The target is a glutamine amidotransferase domain-containing protein from Chloroflexota: MGDSNLSILIISENSINKVLAEMLVDRKIEILLENKLTEDLSGLILLTNKLNDQNKKIIHEIFMKNIPILGINKGFEGLNTYFGGKKSQNIKMVNSSPQLFLSPGSKLSHIIGGSGWVKSDLDPSYTIFQKELSEFFFASIISEEGEIIGFEKPGENWVFGINFDPTDSNLPKGFNNLITVFLDKCLESNS

The starting design is a 63-residue minibinder: MKNDLDLREVVKIFIKHFPGQLDKVSEEEVEEFAEFASVLSGKKISKDEILSRLKDFLESYRR

The two are predicted to dock like this:
């Protein structure tokens, strides 16, 4: 009965980005806003850095079940701190529209389809350096100044944090692949 | 200090990132990763330093 409905939990302070919501609806994926582990829960999108004890408990259970997790913008910071990293110092990037370096061999570089330097016009807030990053994550996208824009969990878990909106129309080539690959991965984990 | 990351930690990141791919990594990929690691750490890290530590790691794990 209920196991035929794919669902993704979204933890957010605000209304959900319309483009993201449409992508989920088009794939017939139910959007859950209640912190509840169901047998058809296929993924987690974290959009906040403010986590109560109930949020933390469900994130833990989702992670232990090896369900895909994607933290975006505020959720990039929330995911990092949940796993023991430090808060951002609320510092703007040194350079606006930074040149980004994609780590060769990383999961993110394979998803994006390339490694090395790329031009960007991103303007993320709440960026971090290696010293703030949780020991459970490795940086995979950084600026010229070493500011982390993307991180990932090594190994079998599918857990990524990104400090850009993967649904934006003005991203460097391949950066929007992450959201489609995430949704594809959610479909696999439901099998 | 921006990042307080030494060479040992850099190599651990590389190894843990792709443990099943160490024998498939090209020299070009190691050189590119060394550049990435240099930016990340704020220290100059060479391809040869990465390769030397990978050799040591692989020898310790051959059993």
């Amino acid at each position: 009965m209920g196991d035929s409905n794919l669902s993704i939990l979204i933890i957010s302070e605000n209304s959900i980005n319309k483009v993201l919501a449409e992508m989920l609806v088009d794939r017939k994926i139910e959007i859950l806003l209640e912190n509840k582990l169901t047998e058809d829960l296929s993924g987690l999108i974290l959009l906040t850095n403010k986590l109560n004890d109930q949020n933390k408990k469900i994130i833990h259970e989702i992670f232990m079940k090896n369900i895909p997790i994607l933290g975006i913008n505020k959720g990039f910071e929330g995911l990092n701190t949940y796993f023991g990293g430090k808060k951002s110092q609320n510092i703007k990037m040194v350079n606006s529209s930074p040149q980004l370096f994609l780590s060769p061999g990383s999961k993110l570089s394979h998803i994006i389809g390339g490694s090395g330097w790329v031009k960007s016009d991103l303007d993320p807030s709440y960026t971090i350096f290696q010293k703030e990053l949780s020991e459970f994550f490795f940086a995979s996208i950084i600026s010229e100044e070493g500011e982390i824009i993307g991180f990932e969990k090594p190994g079998e878990n599918w857990v990524f944090g990104i400090n850009f909106d993967p649904t934006d129309s003005n991203l460097p080539k391949g950066f929007n692949n992450l959201i489609t690959v995430f949704l594809d991965k959610c479909l696999e984990s439901n099998s | 200090m921006k990042n307080d990351l030494d060479l040992r930690e850099v190599v651990k990141i590389f190894i843990k990132h792709f443990p099943g791919q160490l024998d498939k990594v090209s020299e070009e990929e190691v050189e590119e990763f060394a550049e990435f690691a240099s930016v990340l750490s704020g220290k100059k890290i060479s391809k040869d330093e990465i390769l030397s530590r990978l050799k040591d790691f692989l020898e310790s794990y051959r059993r």

The target site includes strands bearing Phe101, Trp117, Phe138 and Ile142, a loop spanning Ser103 to Ser106, and a patch at Phe129 and Gln130. The binder meets it with an N-terminal loop and two helices. Below, residues numbered up to 63 are the binder's, and higher numbers are the target's. All structures and binding outcomes are computed, not measured.

## Variant 1

After mutating Phe36 to Tyr, does predicted binding go down?

No, it rises sharply, making this the baseline, the best design so far. On helix 2, the ring still lies against Phe101, Ser103 and Ile142. It leaves Ser140, reaches Phe138 and hydrogen-bonds to the Ala139 backbone. The added hydroxyl plausibly helps anchor the helix in this setting.

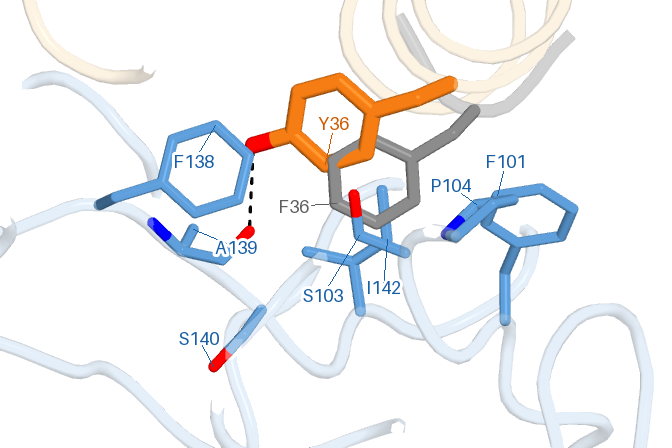
Phe36 to Tyr near target Phe101, Ala139 and Ile142, with the old side chain gray, the new orange and target residues blue. Each close-up shows one of several predicted models, with close polar atoms joined by dashes; the text counts only contacts that most of the models share.

## Variant 2

Relative to the baseline, would Lys2 to Leu with Leu40 to Ile raise or lower predicted binding?

Lower it greatly. In the baseline, Lys2 in the opening loop touches Phe129, while Leu40 on helix 2 meets Gln130 and Ile142. The variant cannot be placed reliably on the target, so neither mutation can be singled out.

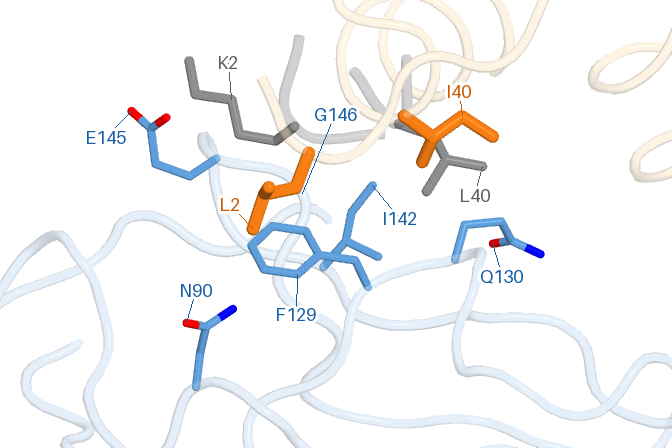
Lys2 to Leu and Leu40 to Ile near target Phe129, Gln130 and Ile142.

## Variant 3

What would you expect from Lys2 to Tyr, Lys16 to Arg, His17 to Val and Glu32 to Ile?

Expect much weaker binding. On helix 1, the original Lys16 hydrogen-bonds to the Glu135 and Phe137 backbones, and His17 rests against Ser106 and Phe138. Reshaping both may disturb that helix's fit, but no dependable complex emerges to show it.

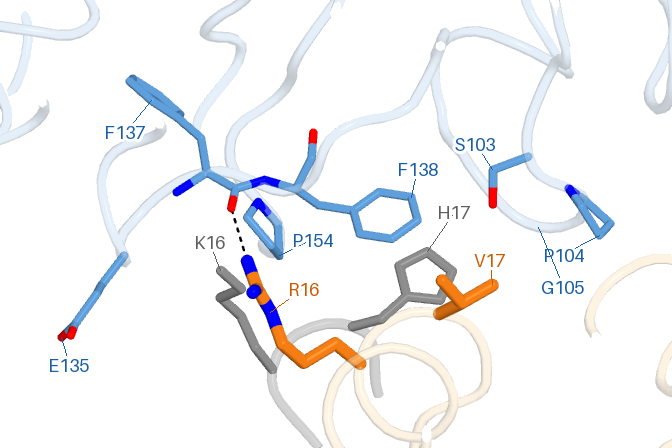
Lys16 to Arg and His17 to Val near target Glu135, Phe137 and Phe138.

## Variant 4

After His17 to Phe and Leu40 to Trp, does predicted binding fall?

Yes, steeply. Both side chains grow, which could crowd Phe138 and Ile142 respectively, although the bound arrangement is too uncertain to tell.

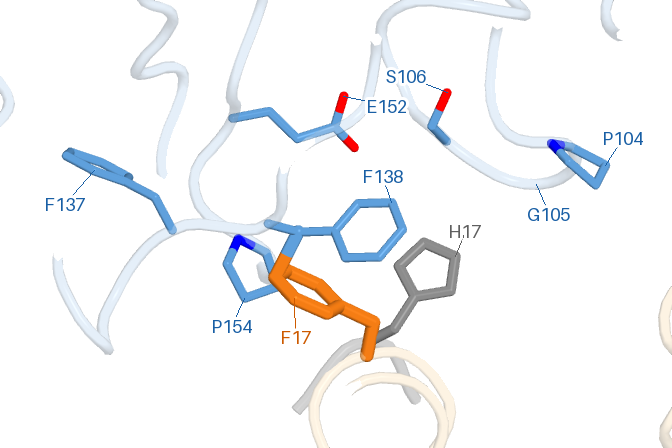
His17 to Phe near target Ser106 and Phe138.

## Variant 5

Would Lys2 to Ser, Asn3 to Lys, Glu32 to Lys and Leu40 to Val raise or lower predicted binding?

Lower it markedly, leaving no convincing placement. Asn3 ordinarily hydrogen-bonds to the Gln130 and Gly146 backbones. Replacing its short amide may loosen the opening loop, one of several possible causes.

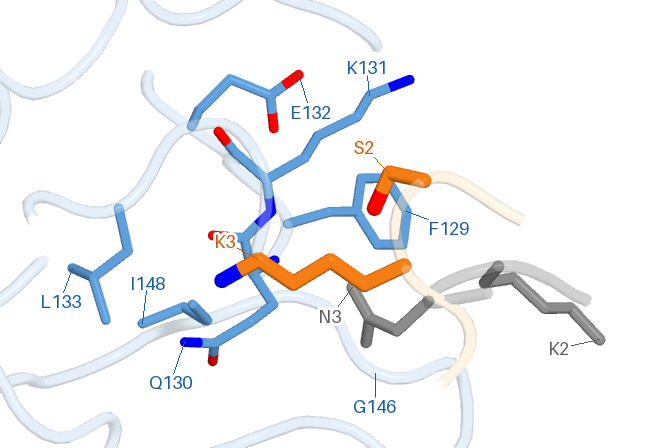
Asn3 to Lys and Lys2 to Ser, laid onto the earlier design's pose, near target Phe129, Gln130 and Gly146.

## Variant 6

What would you expect from His17 to Glu alone?

Expect far weaker binding. A ring touching Ser106 and Phe138 gives way to a flexible acid, and the binder's position becomes uncertain. In this baseline, the carboxylate may gain too little to offset shedding water.

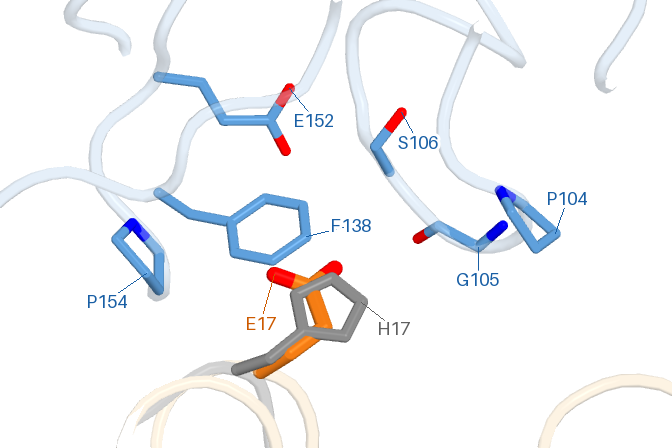
His17 to Glu near target Ser106, Phe138 and Glu152.

## Variant 7

After Asn3 to Asp, Glu27 to Asp, Glu35 to Gln and Tyr36 to Phe, does predicted binding drop?

Yes, heavily, and no trustworthy complex results. The mutations remove the Tyr36 hydroxyl, put a charge on hydrogen-bonding position 3 and neutralize position 35 beside Phe101. Any could matter; Glu27 has no steady target contact to lose.

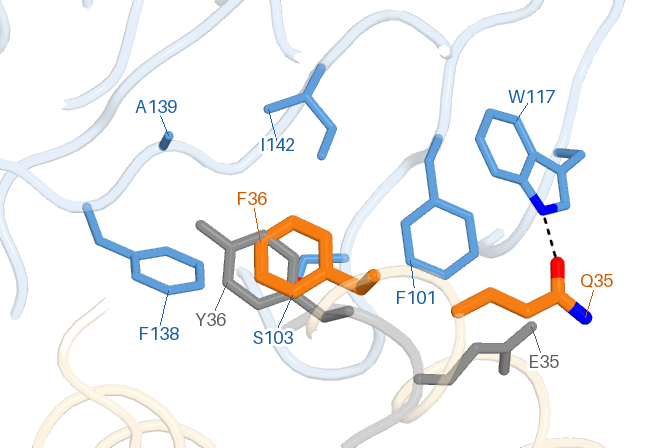
Tyr36 to Phe and Glu35 to Gln near target Phe101, Trp117 and Ala139.

## Variant 8

Would Tyr36 to Leu with Leu40 to Val raise or lower predicted binding?

Lower it greatly. Both original residues press against Ile142 from successive turns of helix 2. Smaller side chains may leave that hydrophobic surface poorly covered, though the new contacts are unresolved.

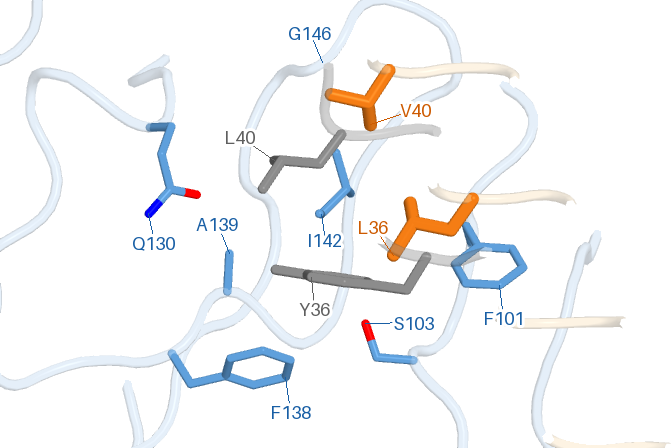
Tyr36 to Leu and Leu40 to Val near target Phe101, Gln130 and Ile142.

## Variant 9

What would you expect from Leu5 to Gly, Lys16 to Gln, Glu32 to Ser and Leu40 to Ile?

Expect much weaker binding, with no reliable placement. Glycine removes a side chain touching Gln130, serine shortens one touching Pro104, and glutamine lacks the charge Lys16 offers the target backbone. These losses may add up.

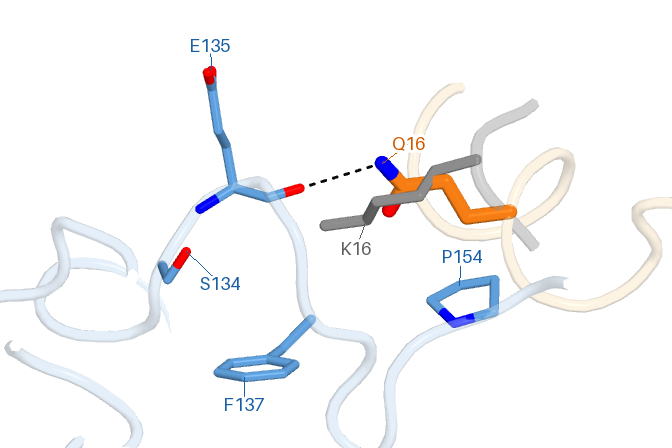
Lys16 to Gln near target Glu135, Phe137 and Pro154.

## Variant 10

After Met1 to Asn and Pro19 to Tyr, does predicted binding go down?

No, it goes up, and both mutations join the baseline. Met1 has no stable partner, whereas Asn1 touches Glu145 and hydrogen-bonds to its backbone. Loop position 19 makes no lasting contact before or after, and His17 loses Ser106. The new bond or a change in loop shape could account for the gain.

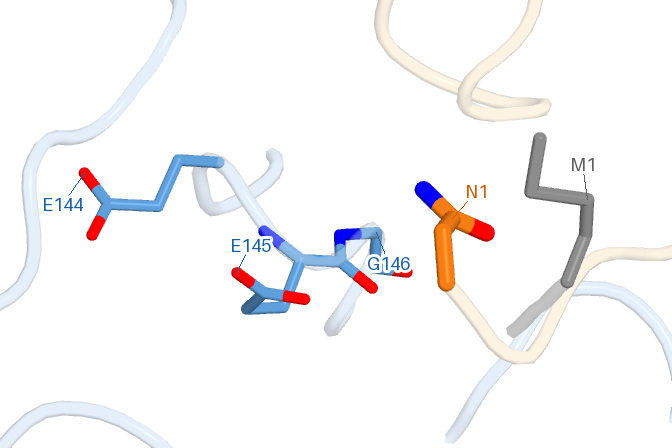
Met1 to Asn near target Glu144, Glu145 and Gly146.

## Variant 11

Would Glu9 to Asp, His17 to Glu, Tyr36 to Phe and Arg53 to Glu raise or lower predicted binding?

Raise it, and all four carry forward. Glu17 keeps the Phe138 contact, adds Gly105 and hydrogen-bonds to Ser103. Phe36 gives up Phe138 and the Ala139 bond but retains Phe101, Ser103 and Ile142. Positions 9 and 53 stay off the interface. Elsewhere, Lys16, Phe18 and Tyr19 gain contacts while Ile13 and Val39 lose some.

His17 to Glu alone is damaging in variant 6, so context matters. Perhaps the acid fits near Ser103 more easily without the Tyr36 hydroxyl, but no variant isolates that pairing.

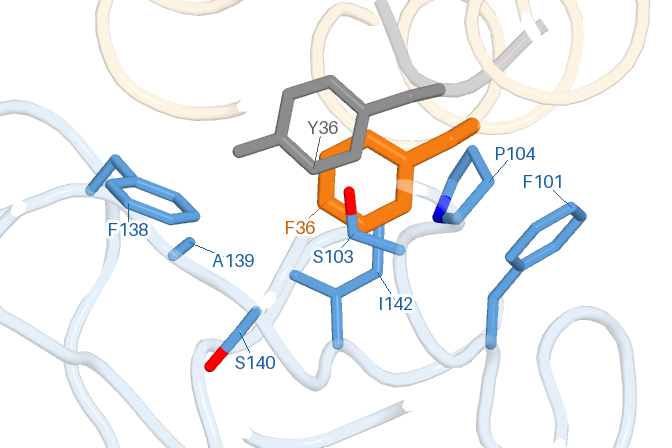
Tyr36 to Phe near target Phe101, Ser103 and Ile142.

## Variant 12

What would you expect from Lys2 to Tyr, Lys16 to His, Glu29 to Arg and Leu40 to Ile?

Expect a large loss of binding. Histidine may be too short to reproduce the bonds from Lys16 to Glu135 and Phe137. With four mutations and no credible bound structure, that remains a guess.

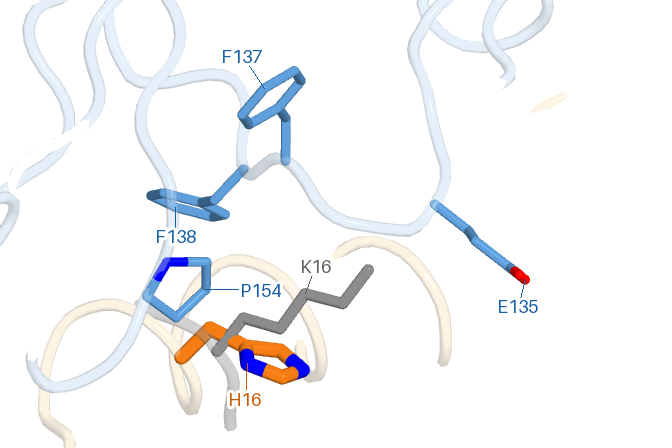
Lys16 to His near target Glu135, Phe137 and Phe138.

## Variant 13

After Phe33 to Tyr and Val39 to Ala, does predicted binding fall?

Yes, sharply. Either ring at 33 only grazes Ser103 and Pro104. Val39 reaches Trp117, Ile142 and Glu144, but alanine keeps just Trp117. Lost packing along helix 2 seems the likelier cause, though the mutations are not tested separately.

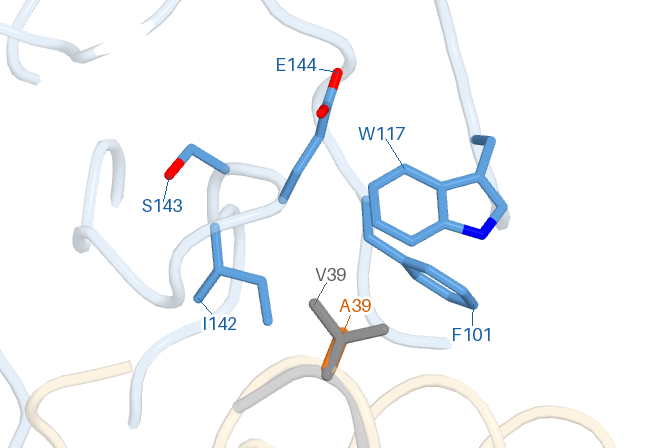
Val39 to Ala near target Trp117, Ile142 and Glu144.

## Variant 14

Would Lys2 to Glu with Glu35 to Ala raise or lower predicted binding?

Lower it substantially. Position 2 lets go of Phe129, possibly because an acid is unwelcome near Glu145. Ala35 still touches Phe101 but cannot accept the hydrogen bond Trp117 gives Glu35. Lys16 also loses its bond to Phe137.

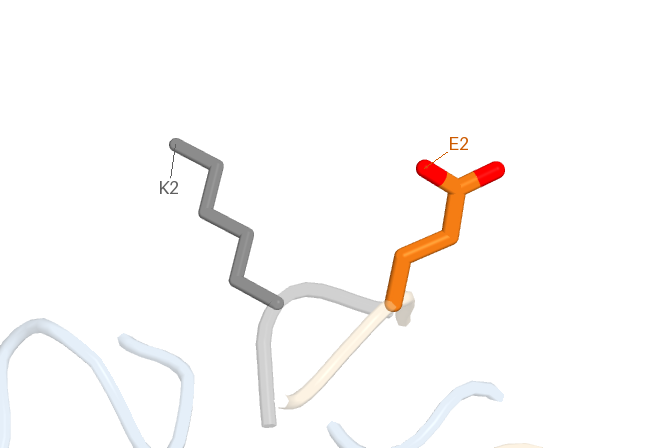
Lys2 to Glu, with the old binder laid onto the new pose and no target residue close enough to draw.

## Variant 15

What would you expect from Glu17 to Lys and Glu29 to Tyr?

Expect far weaker binding. Lys17 keeps Phe138 but loses Gly105 and the Ser103 bond, while neighboring Lys16 loses Phe137, Phe138 and Pro154. Adjacent positive charges may unsettle helix 1. Tyr29 turns a glancing contact with Pro104 into a backbone hydrogen bond, apparently too little to compensate.

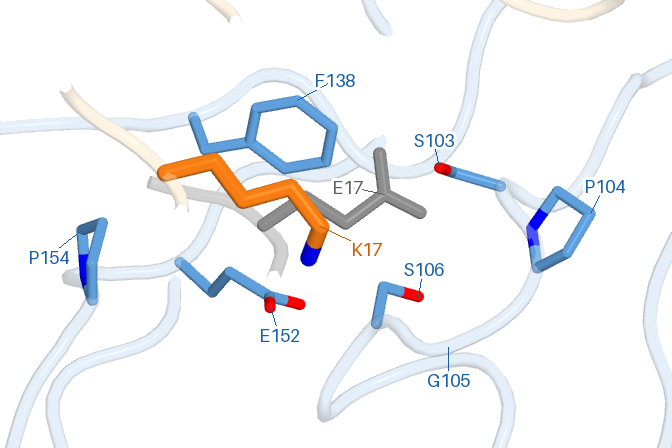
Glu17 to Lys near target Ser103, Gly105 and Phe138.

## Variant 16

After Glu17 to Gln, does predicted binding go down?

No, it stays about level, and the baseline keeps Glu17. Glutamine preserves the Ser103 bond and Phe138 contact, trading Gly105 for a hydrogen bond to the Pro104 backbone. This suggests that hydrogen bonding matters more here than negative charge.

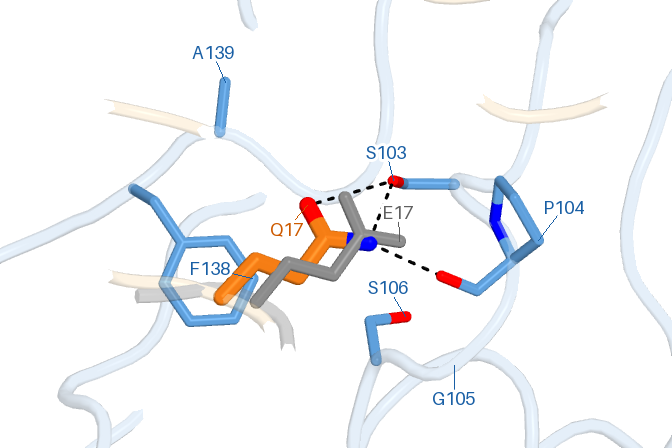
Glu17 to Gln near target Ser103, Pro104 and Phe138.

## Variant 17

Would Glu17 to Trp, Tyr19 to Gln, Val39 to Glu and Leu40 to Trp raise or lower predicted binding?

Lower it greatly, leaving the binder's placement unclear. The mutations remove the acid bonded to Ser103 and the ring against Pro154 and Gly155, while bringing charge and bulk toward hydrophobic Ile142. Each could contribute.

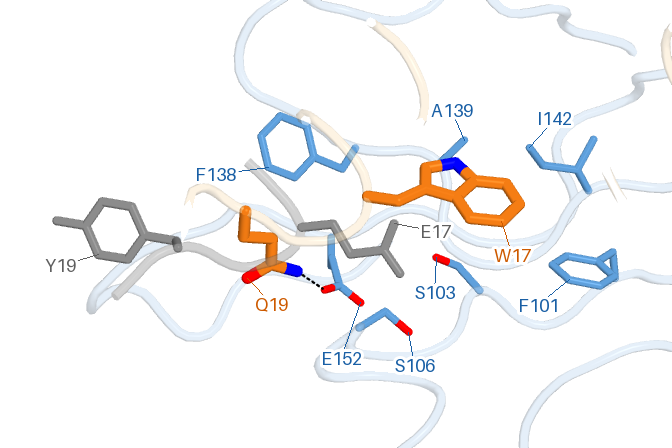
Glu17 to Trp and Tyr19 to Gln, with target Ser103, Ser106 and Phe138.

## What the predictions favor

The best design is variant 11, predicted to bind far better than the start: NKNDLDLRDVVKIFIKEFYGQLDKVSEEEVEEFAEFASVLSGKKISKDEILSELKDFLESYRR

It carries Met1 to Asn, Glu9 to Asp, His17 to Glu, Pro19 to Tyr and Arg53 to Glu, with position 36 back at Phe.

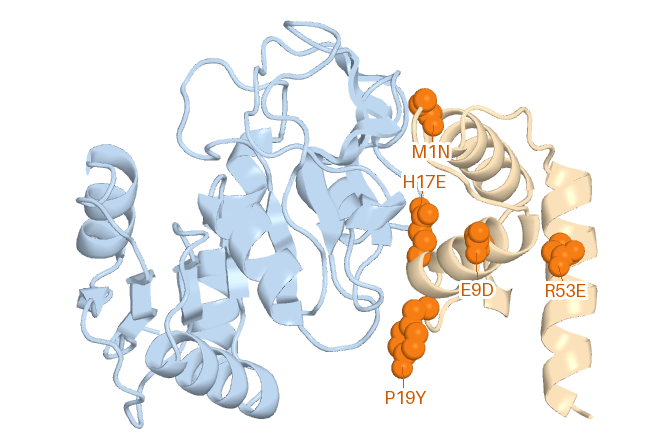
The final complex, with the target pale blue, the binder pale orange and side chains that differ from the start as orange spheres.

The predictions favor a hydrophobic face on helix 2 covering target Phe101, Trp117 and Ile142: an aromatic ring at 36, then Val39 and Leu40. Polar groups border it, with Glu32 bonding to Ser115 and Glu35 to Trp117. Asn3 and Lys16 grip the target backbone, and Lys2 rests on Phe129. Positions 17 and 36 seem best chosen together, since Tyr36 does well with His17, and Phe36 with a Glu or Gln that reaches Ser103.

They disfavor shrinking or charging the hydrophobic face, placing lysine or a hydrophobic residue at 17, and the replacements tried for Lys2, Asn3, Lys16 and Leu40. These warnings all come from combined mutations, so the cost of each one remains uncertain.